# Fitting a helical minibinder to the toxin RelG

How can a binder cover oily side chains while also satisfying the charges and backbone groups around them? This site on the bacterial toxin RelG poses that problem, with a strand and neighboring helices that mix all three. The binder, a 92-residue miniprotein, meets them with two helices.

Target sequence: MAEYKVYFRESVEKDFSTIPKKDLQKILRRIAALPEDPRPQRHEKLTGQERYRIRQGRYRIVYSIQDKELTVWVVKVGHRKDIYR

Starting binder sequence: HLRATLAHYRRDVDRVVGQADRFLKKAKKQKSAEYYELAIVAYQMGITFAKKEAEFLGELTGYTKELDELAAKYVAYMEKQKKEAEELLAAL

The two are predicted to dock like this:
């Protein structure tokens, strides 16, 4: 079974700086599961884009999938009500 | 074909290692717990990728021994870097 590479957009580094350490650790654990399963059972595909969203507590992780390159790009992480700003 | 296979493997693994190394460098420069956490996760994902990619390409090409040996070197490097990142994070 092929393994996806995971990369972080530069803007996500700033997103992480606003997240409490305990929540950040849980978020990163969720992201670490994406290499084996980039489309987990509770994922959401965002309308009109090749973007996907998964939940971790009150936070959302938005990422894109490049199946030909076996690559996941994490593009935004934030509180549910702030994810689209 | 062996040389091309190893070059392909190195290219992909170098990319994931490079991301983790950049996070660790930033973590040290900024004394940033967040960048240390990022580096640790990036090294962990890189270790898993290096092992599974070597297994996948070995099954595909038959160069199992050569790929396992190269993977072991990358894994040893990343495990050392991950441990350093964990120790530095704990010292903050």
């Amino acid at each position: 079974m092929a393994e996806y590479k995971v990369y972080f957009r530069e803007s996500v580094e700033k997103d992480f700086s606003t997240i409490p350490k305990k929540d950040l650790q849980k978020i990163l654990r969720r992201i670490a599961a994406l290499p084996e399963d980039p489309r987990p059972q509770r994922h959401e595909k965002l309308t009109g884009q090749e973007r996907y969203r998964i939940r971790q507590g009150r936070y959302r992780i938005v990422y894109s999938i490049q199946d030909k390159e076996l690559t996941v790009w994490v593009v935004k992480v934030g509180h549910r009500k702030d994810i689209y700003r | 074909h062996l040389r091309a296979t190893l070059a392909h493997y190195r290219r992909d693994v170098d990319r994931v290692v490079g991301q983790a190394d950049r996070f660790l460098k930033k973590a040290k420069k900024q004394k940033s717990a967040e960048y240390y956490e990022l580096a640790i996760v990036a090294y962990q994902m890189g270790i898993t990728f290096a092992k599974k990619e070597a297994e996948f390409l070995g099954e595909l090409t038959g160069y199992t021994k050569e790929l396992d040996e190269l993977a072991a070197k990358y894994v040893a490097y990343m495990e050392k870097q991950k441990k350093e990142a964990e120790e530095l994070l704990a010292a903050l």

All structures and binding effects described here are predicted by a model, and none is an experimental result. Each candidate makes one swap in the template, meaning the best binder so far.

## M45L

Binder M45, in helix 2, rests against target V6, F8, A32 and P35. Can leucine do the same job?

The candidate is inferior by the score and is set aside. It has no reliable modelled pose, but branched leucine may fit this patch less well than flexible methionine.

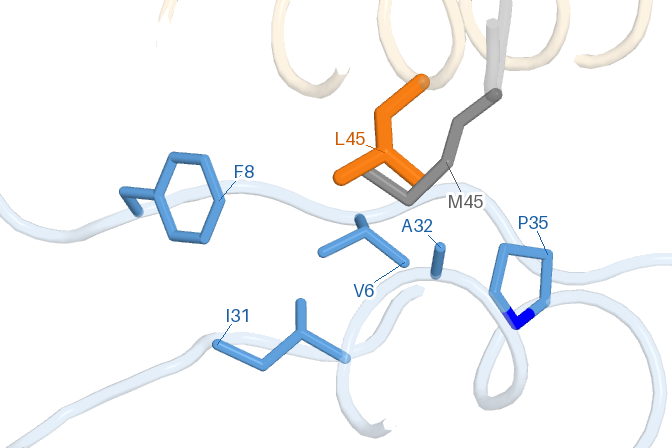
M45L is shown with the old side chain in gray, the new one in orange, and target V6, F8, I31, A32 and P35 in blue. In every panel, a dashed line is a polar contact in that particular model; a bond that most other predictions lack is treated as absent in the text.

## V16T

In helix 1, binder V16 touches K5 and Y7 of the target strand. What does threonine do here?

It is predicted to diminish binding greatly, so valine stays. The pose becomes uncertain. Since the two residues are similar in shape, burying a hydroxyl is the likely cost.

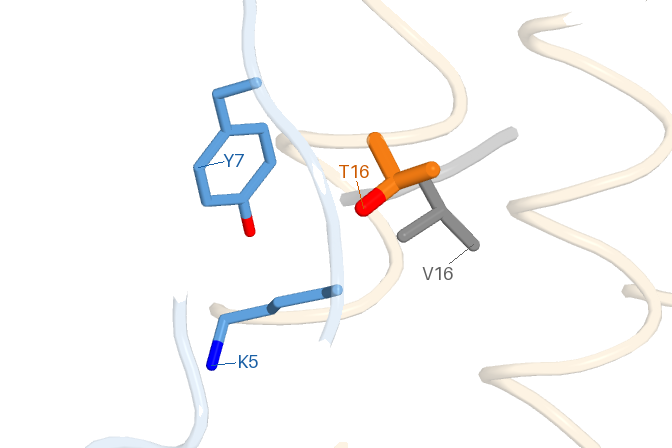
V16T appears beside target K5 and Y7.

## Q19I

Binder Q19, in helix 1, hydrogen-bonds to the backbone of target V6 and F8 and leans on target Y7. How does isoleucine compare?

A far weaker binder is expected, and glutamine remains. No dependable pose emerges, probably because isoleucine's side chain cannot replace the amide's hydrogen bonds to the strand.

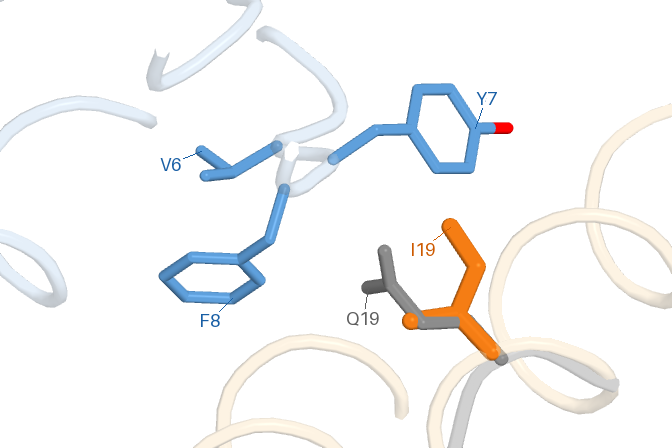
Q19I is laid onto the template's pose, with target V6, Y7 and F8.

## E37H

Binder E37, in helix 2, touches and hydrogen-bonds to target Q25. What follows from a swap to histidine?

By the score, the result is far inferior, so E37 is retained. The binder cannot be placed with confidence. A rigid, mostly neutral ring may be a poor substitute for an acid here.

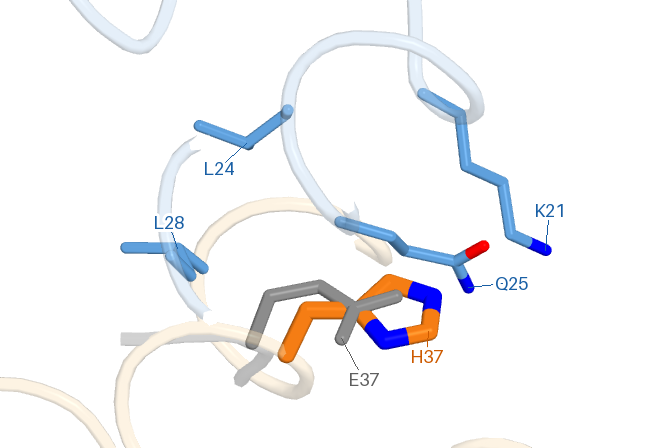
E37H is drawn with target K21, L24, Q25 and L28.

## V16L

Binder V16 lies against target K5 and Y7. What happens when it becomes leucine?

The swap is predicted to boost binding greatly, and this candidate becomes the template. L16 keeps both partners, while binder R22 gains a salt bridge to target E13. The extra carbon plausibly fills more space between the lysine's hydrocarbon stem and the tyrosine ring.

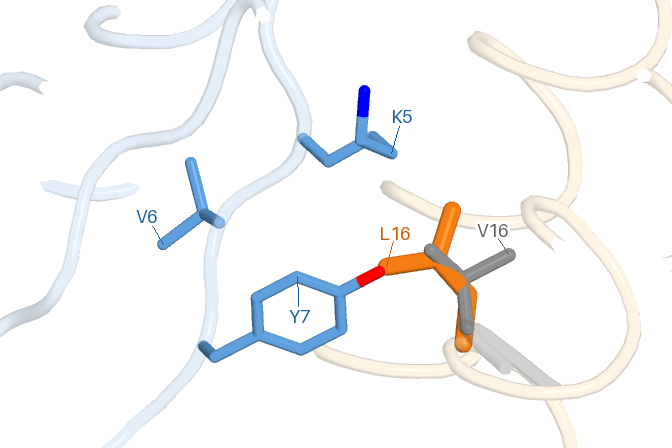
V16L is shown against target K5, V6 and Y7.

## L16I

Binder L16 now contacts target K5 and Y7. Does its isomer isoleucine behave differently?

The two are about level by the score, and leucine stays. I16 touches the same residues, suggesting that nonpolar volume matters more than where the chain branches.

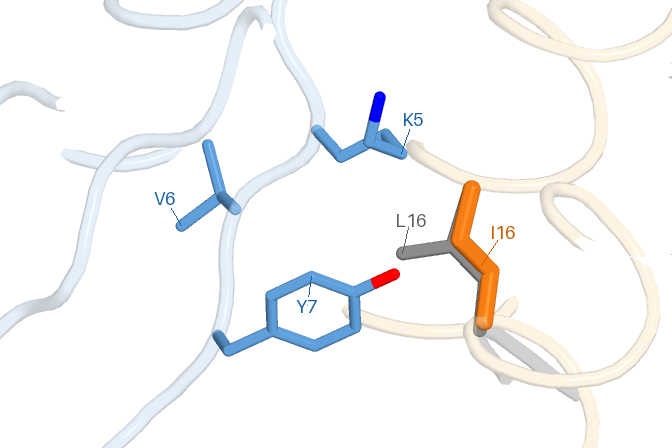
L16I appears with target K5, V6 and Y7.

## R15F

Binder R15, in helix 1, lies along target Y7. How does phenylalanine fare beside that ring?

This candidate is expected to be a much weaker binder and is dropped. F15 still touches target Y7, so the contacts do not explain the loss.

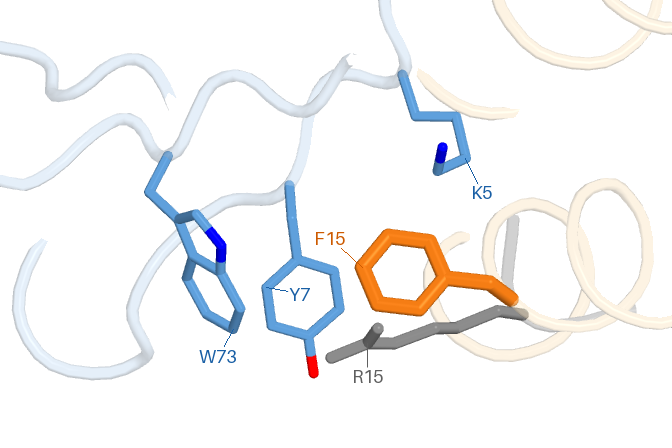
R15F is drawn near target K5, Y7 and W73.

## E34K

Binder E34, in helix 2, touches target L24. What does reversing its charge do?

Predicted binding is essentially unchanged, and the template keeps glutamate. K34 holds the same contact and adds hydrogen bonds to the backbone of target F16, S17 and I19. These may only repay the cost of displacing water and fixing a flexible chain.

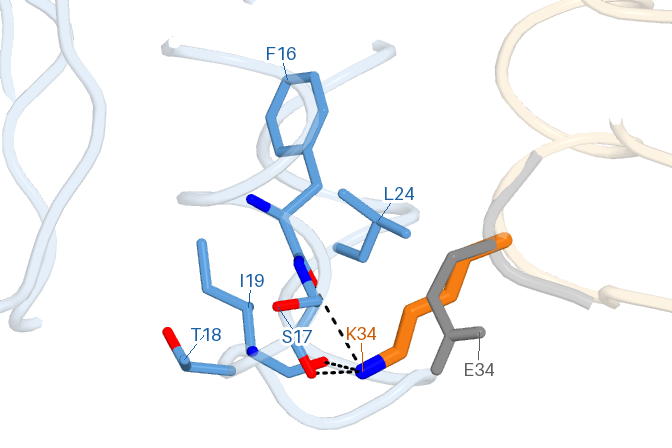
E34K is shown with target F16, S17, T18, I19 and L24.

## D12A

Binder D12, in helix 1, sits against target K5 and forms a salt bridge with it. Is alanine enough here?

Alanine is far inferior by the score, so aspartate stays. The modelled pose is unreliable, and the missing charge pair is the likely cause.

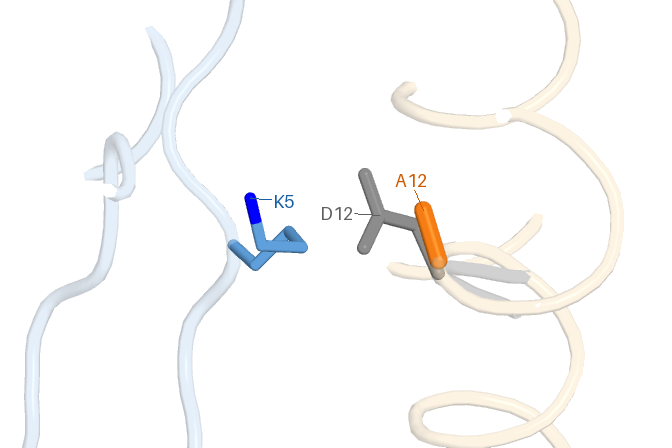
D12A is laid onto the template's pose beside target K5.

## K52I

Binder K52, in helix 2, makes salt bridges to target E3 and E36. What is the effect of isoleucine?

The swap is predicted to diminish binding sharply and is not kept. No clear placement results. A hydrocarbon side chain presumably leaves both acids without their positive partner.

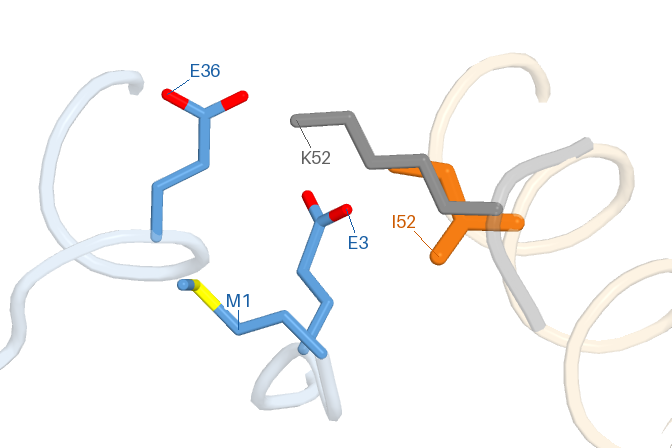
K52I appears with target M1, E3 and E36.

## K52E

With binder K52 still bridging target E3 and E36, how does glutamate compare?

It too is expected to give a far weaker binder, and lysine remains. The pose is again uncertain. Repulsion may contribute, but the loss of positive charge would account for both swaps at this position.

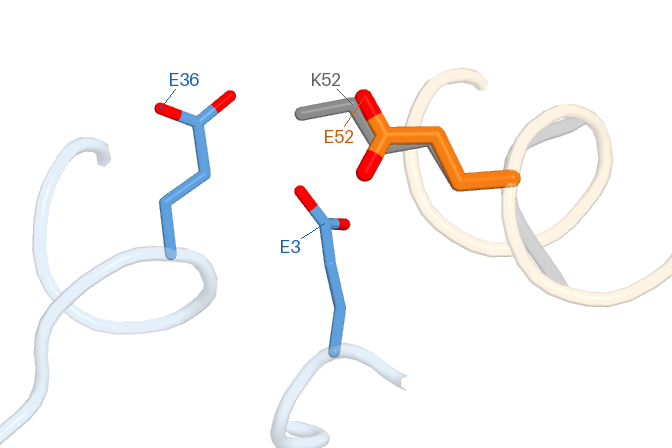
K52E is drawn beside target E3 and E36.

## T48N

Binder T48, in helix 2, only grazes target E3. Does asparagine make a difference?

The candidate is superior by the score, so N48 joins L16 in the template. Its contact with target E3 is just as marginal, which leaves the gain unexplained.

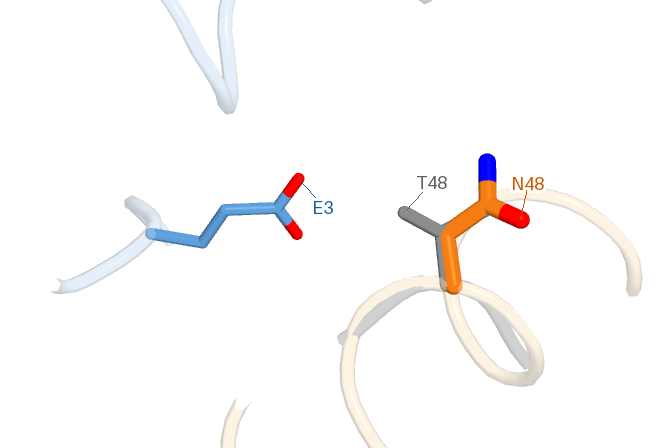
T48N is shown near target E3.

## R15G

Binder R15 still rests on target Y7. What happens when glycine removes the side chain altogether?

This is predicted to boost binding, and G15 is carried forward. Glycine scarcely reaches target Y7, but the backbone of binder L16 gains a hydrogen bond to that residue. Clearing space may let the tyrosine approach the helix in a way that bulky arginine and phenylalanine do not allow.

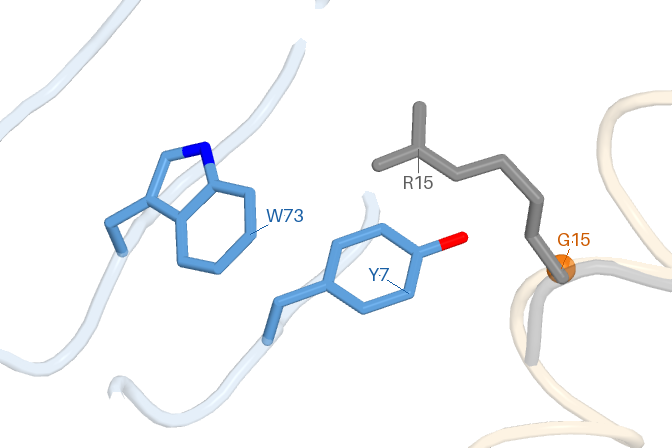
R15G appears beside target Y7 and W73.

## E37D

In the current template, binder E37 touches target L24 and Q25 and hydrogen-bonds to the latter. Can a shorter acid stand in?

Expected binding is about the same, so glutamate stays. D37 trades those contacts for a salt bridge with target K21. Together with the histidine result, this suggests that an acid suits the position, whichever partner it finds.

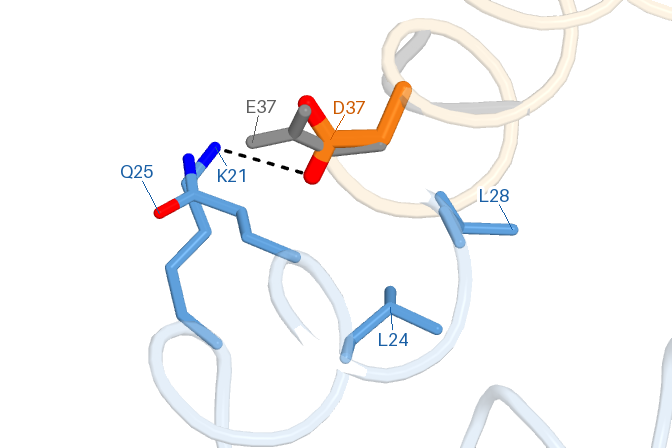
E37D is drawn with target K21, L24, Q25 and L28.

## Y35H

Binder Y35, in helix 2, leans on target E13 and hydrogen-bonds to it. How does histidine perform?

By the score it is neither superior nor inferior, and tyrosine remains. H35 keeps the hydrogen bond without the packing, and binder E34 loses touch with target L24. The polar link may be what counts at position 35.

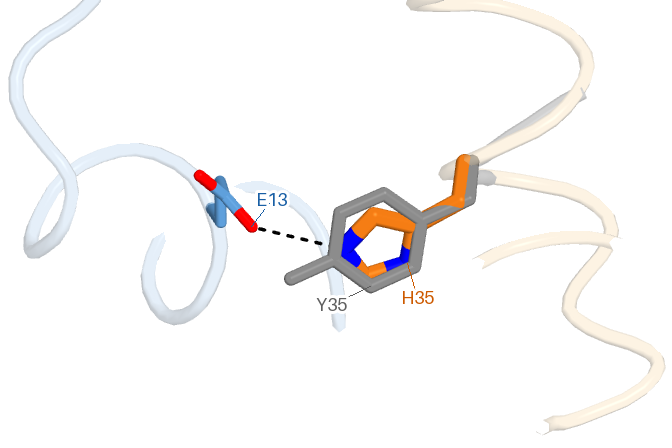
Y35H is shown next to target E13.

## L16R

Binder L16 touches target K5 and Y7, with a backbone hydrogen bond to the tyrosine. What does arginine bring?

A much weaker binder is predicted, so leucine stays. No trustworthy pose is found. A positive charge beside target K5 is probably unfavorable, and the threonine result also points to a nonpolar preference.

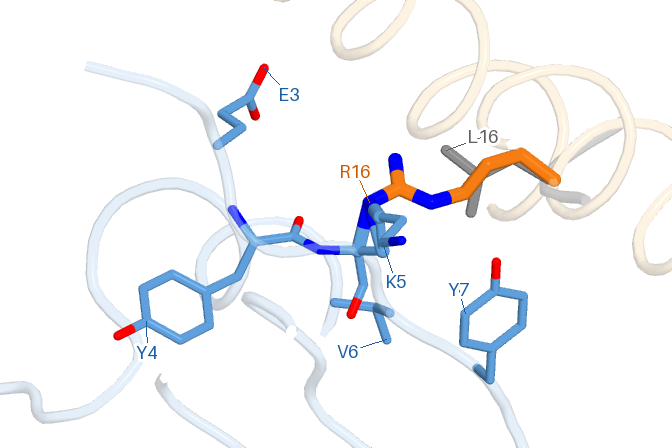
L16R appears along target E3, Y4, K5, V6 and Y7.

## F49Y

Binder F49, in helix 2, lies across target E3 and K5. Does adding a hydroxyl matter?

Predicted binding hardly moves, and phenylalanine is retained. Y49 has the same partners, so the shared ring probably does the work.

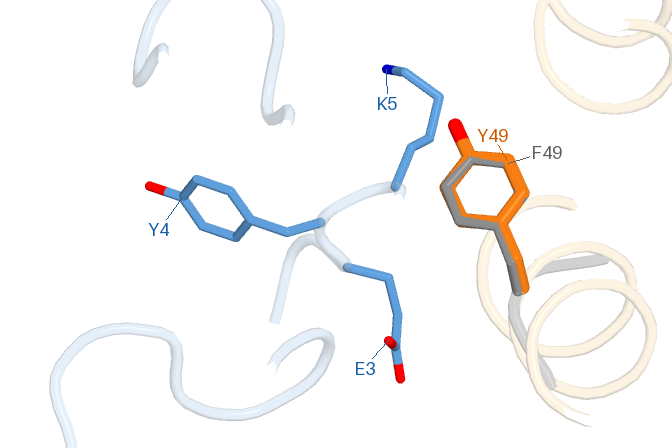
F49Y is drawn with target E3, Y4 and K5.

## F23H

Binder F23, in helix 1, presses on target F8 and E13. What comes of a smaller, polar ring?

Histidine is predicted to diminish binding greatly and is not adopted. H23 touches and hydrogen-bonds to target E13 but leaves target F8. Binder L16 and Y35 lose their hydrogen bonds to target Y7 and E13, respectively, and binder E37 shifts from target L24 to K21. The new bond apparently cannot offset the lost aromatic packing and these wider changes.

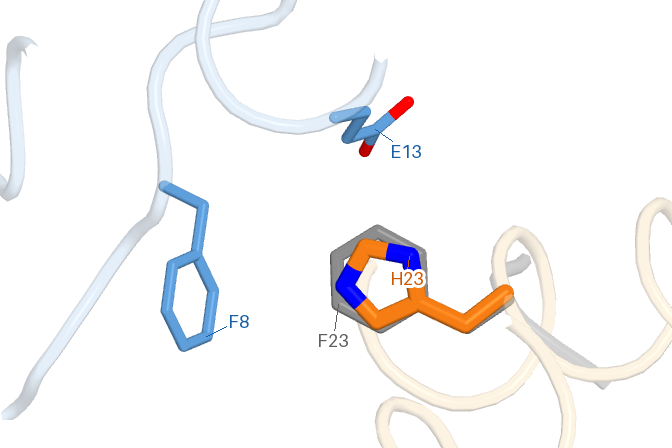
F23H is shown beside target F8 and E13.

## What RelG wants from a binder

The best design in the series carries V16L, T48N and R15G, and it is far superior to the start by the score.

Final binder sequence: HLRATLAHYRRDVDGLVGQADRFLKKAKKQKSAEYYELAIVAYQMGINFAKKEAEFLGELTGYTKELDELAAKYVAYMEKQKKEAEELLAAL

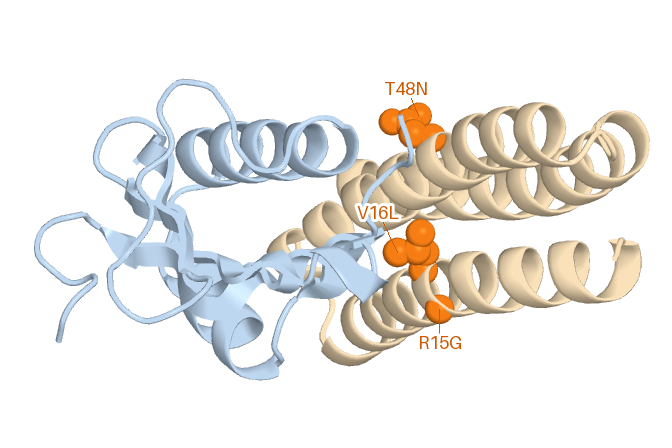
The final complex shows the target in pale blue and the binder in pale orange, with side chains that differ from the start as orange spheres.

On binder helix 1, the predictions favor an acid at position 12 for target K5, leucine or isoleucine at 16 against target K5 and Y7, and glutamine at 19 for the strand's backbone. They also favor phenylalanine at 23 against target F8, and glycine over the larger residues tried at 15.

On helix 2, they favor an acid at 37, methionine at 45 for the nonpolar patch, and lysine at 52 for target E3 and E36. Asparagine is preferred to threonine at 48, for unclear reasons. There is more freedom at 34 (glutamate or lysine), 35 (tyrosine or histidine) and 49 (phenylalanine or tyrosine). Binder K26, L38, V41 and F56 also contact the target in the final model, though no swap tests them.

The predictions argue against polar side chains at 16, phenylalanine at 15, histidine at 23 or 37, and leucine at 45. They also disfavor giving up the salt bridges at 12 and 52 or the hydrogen bonds at 19.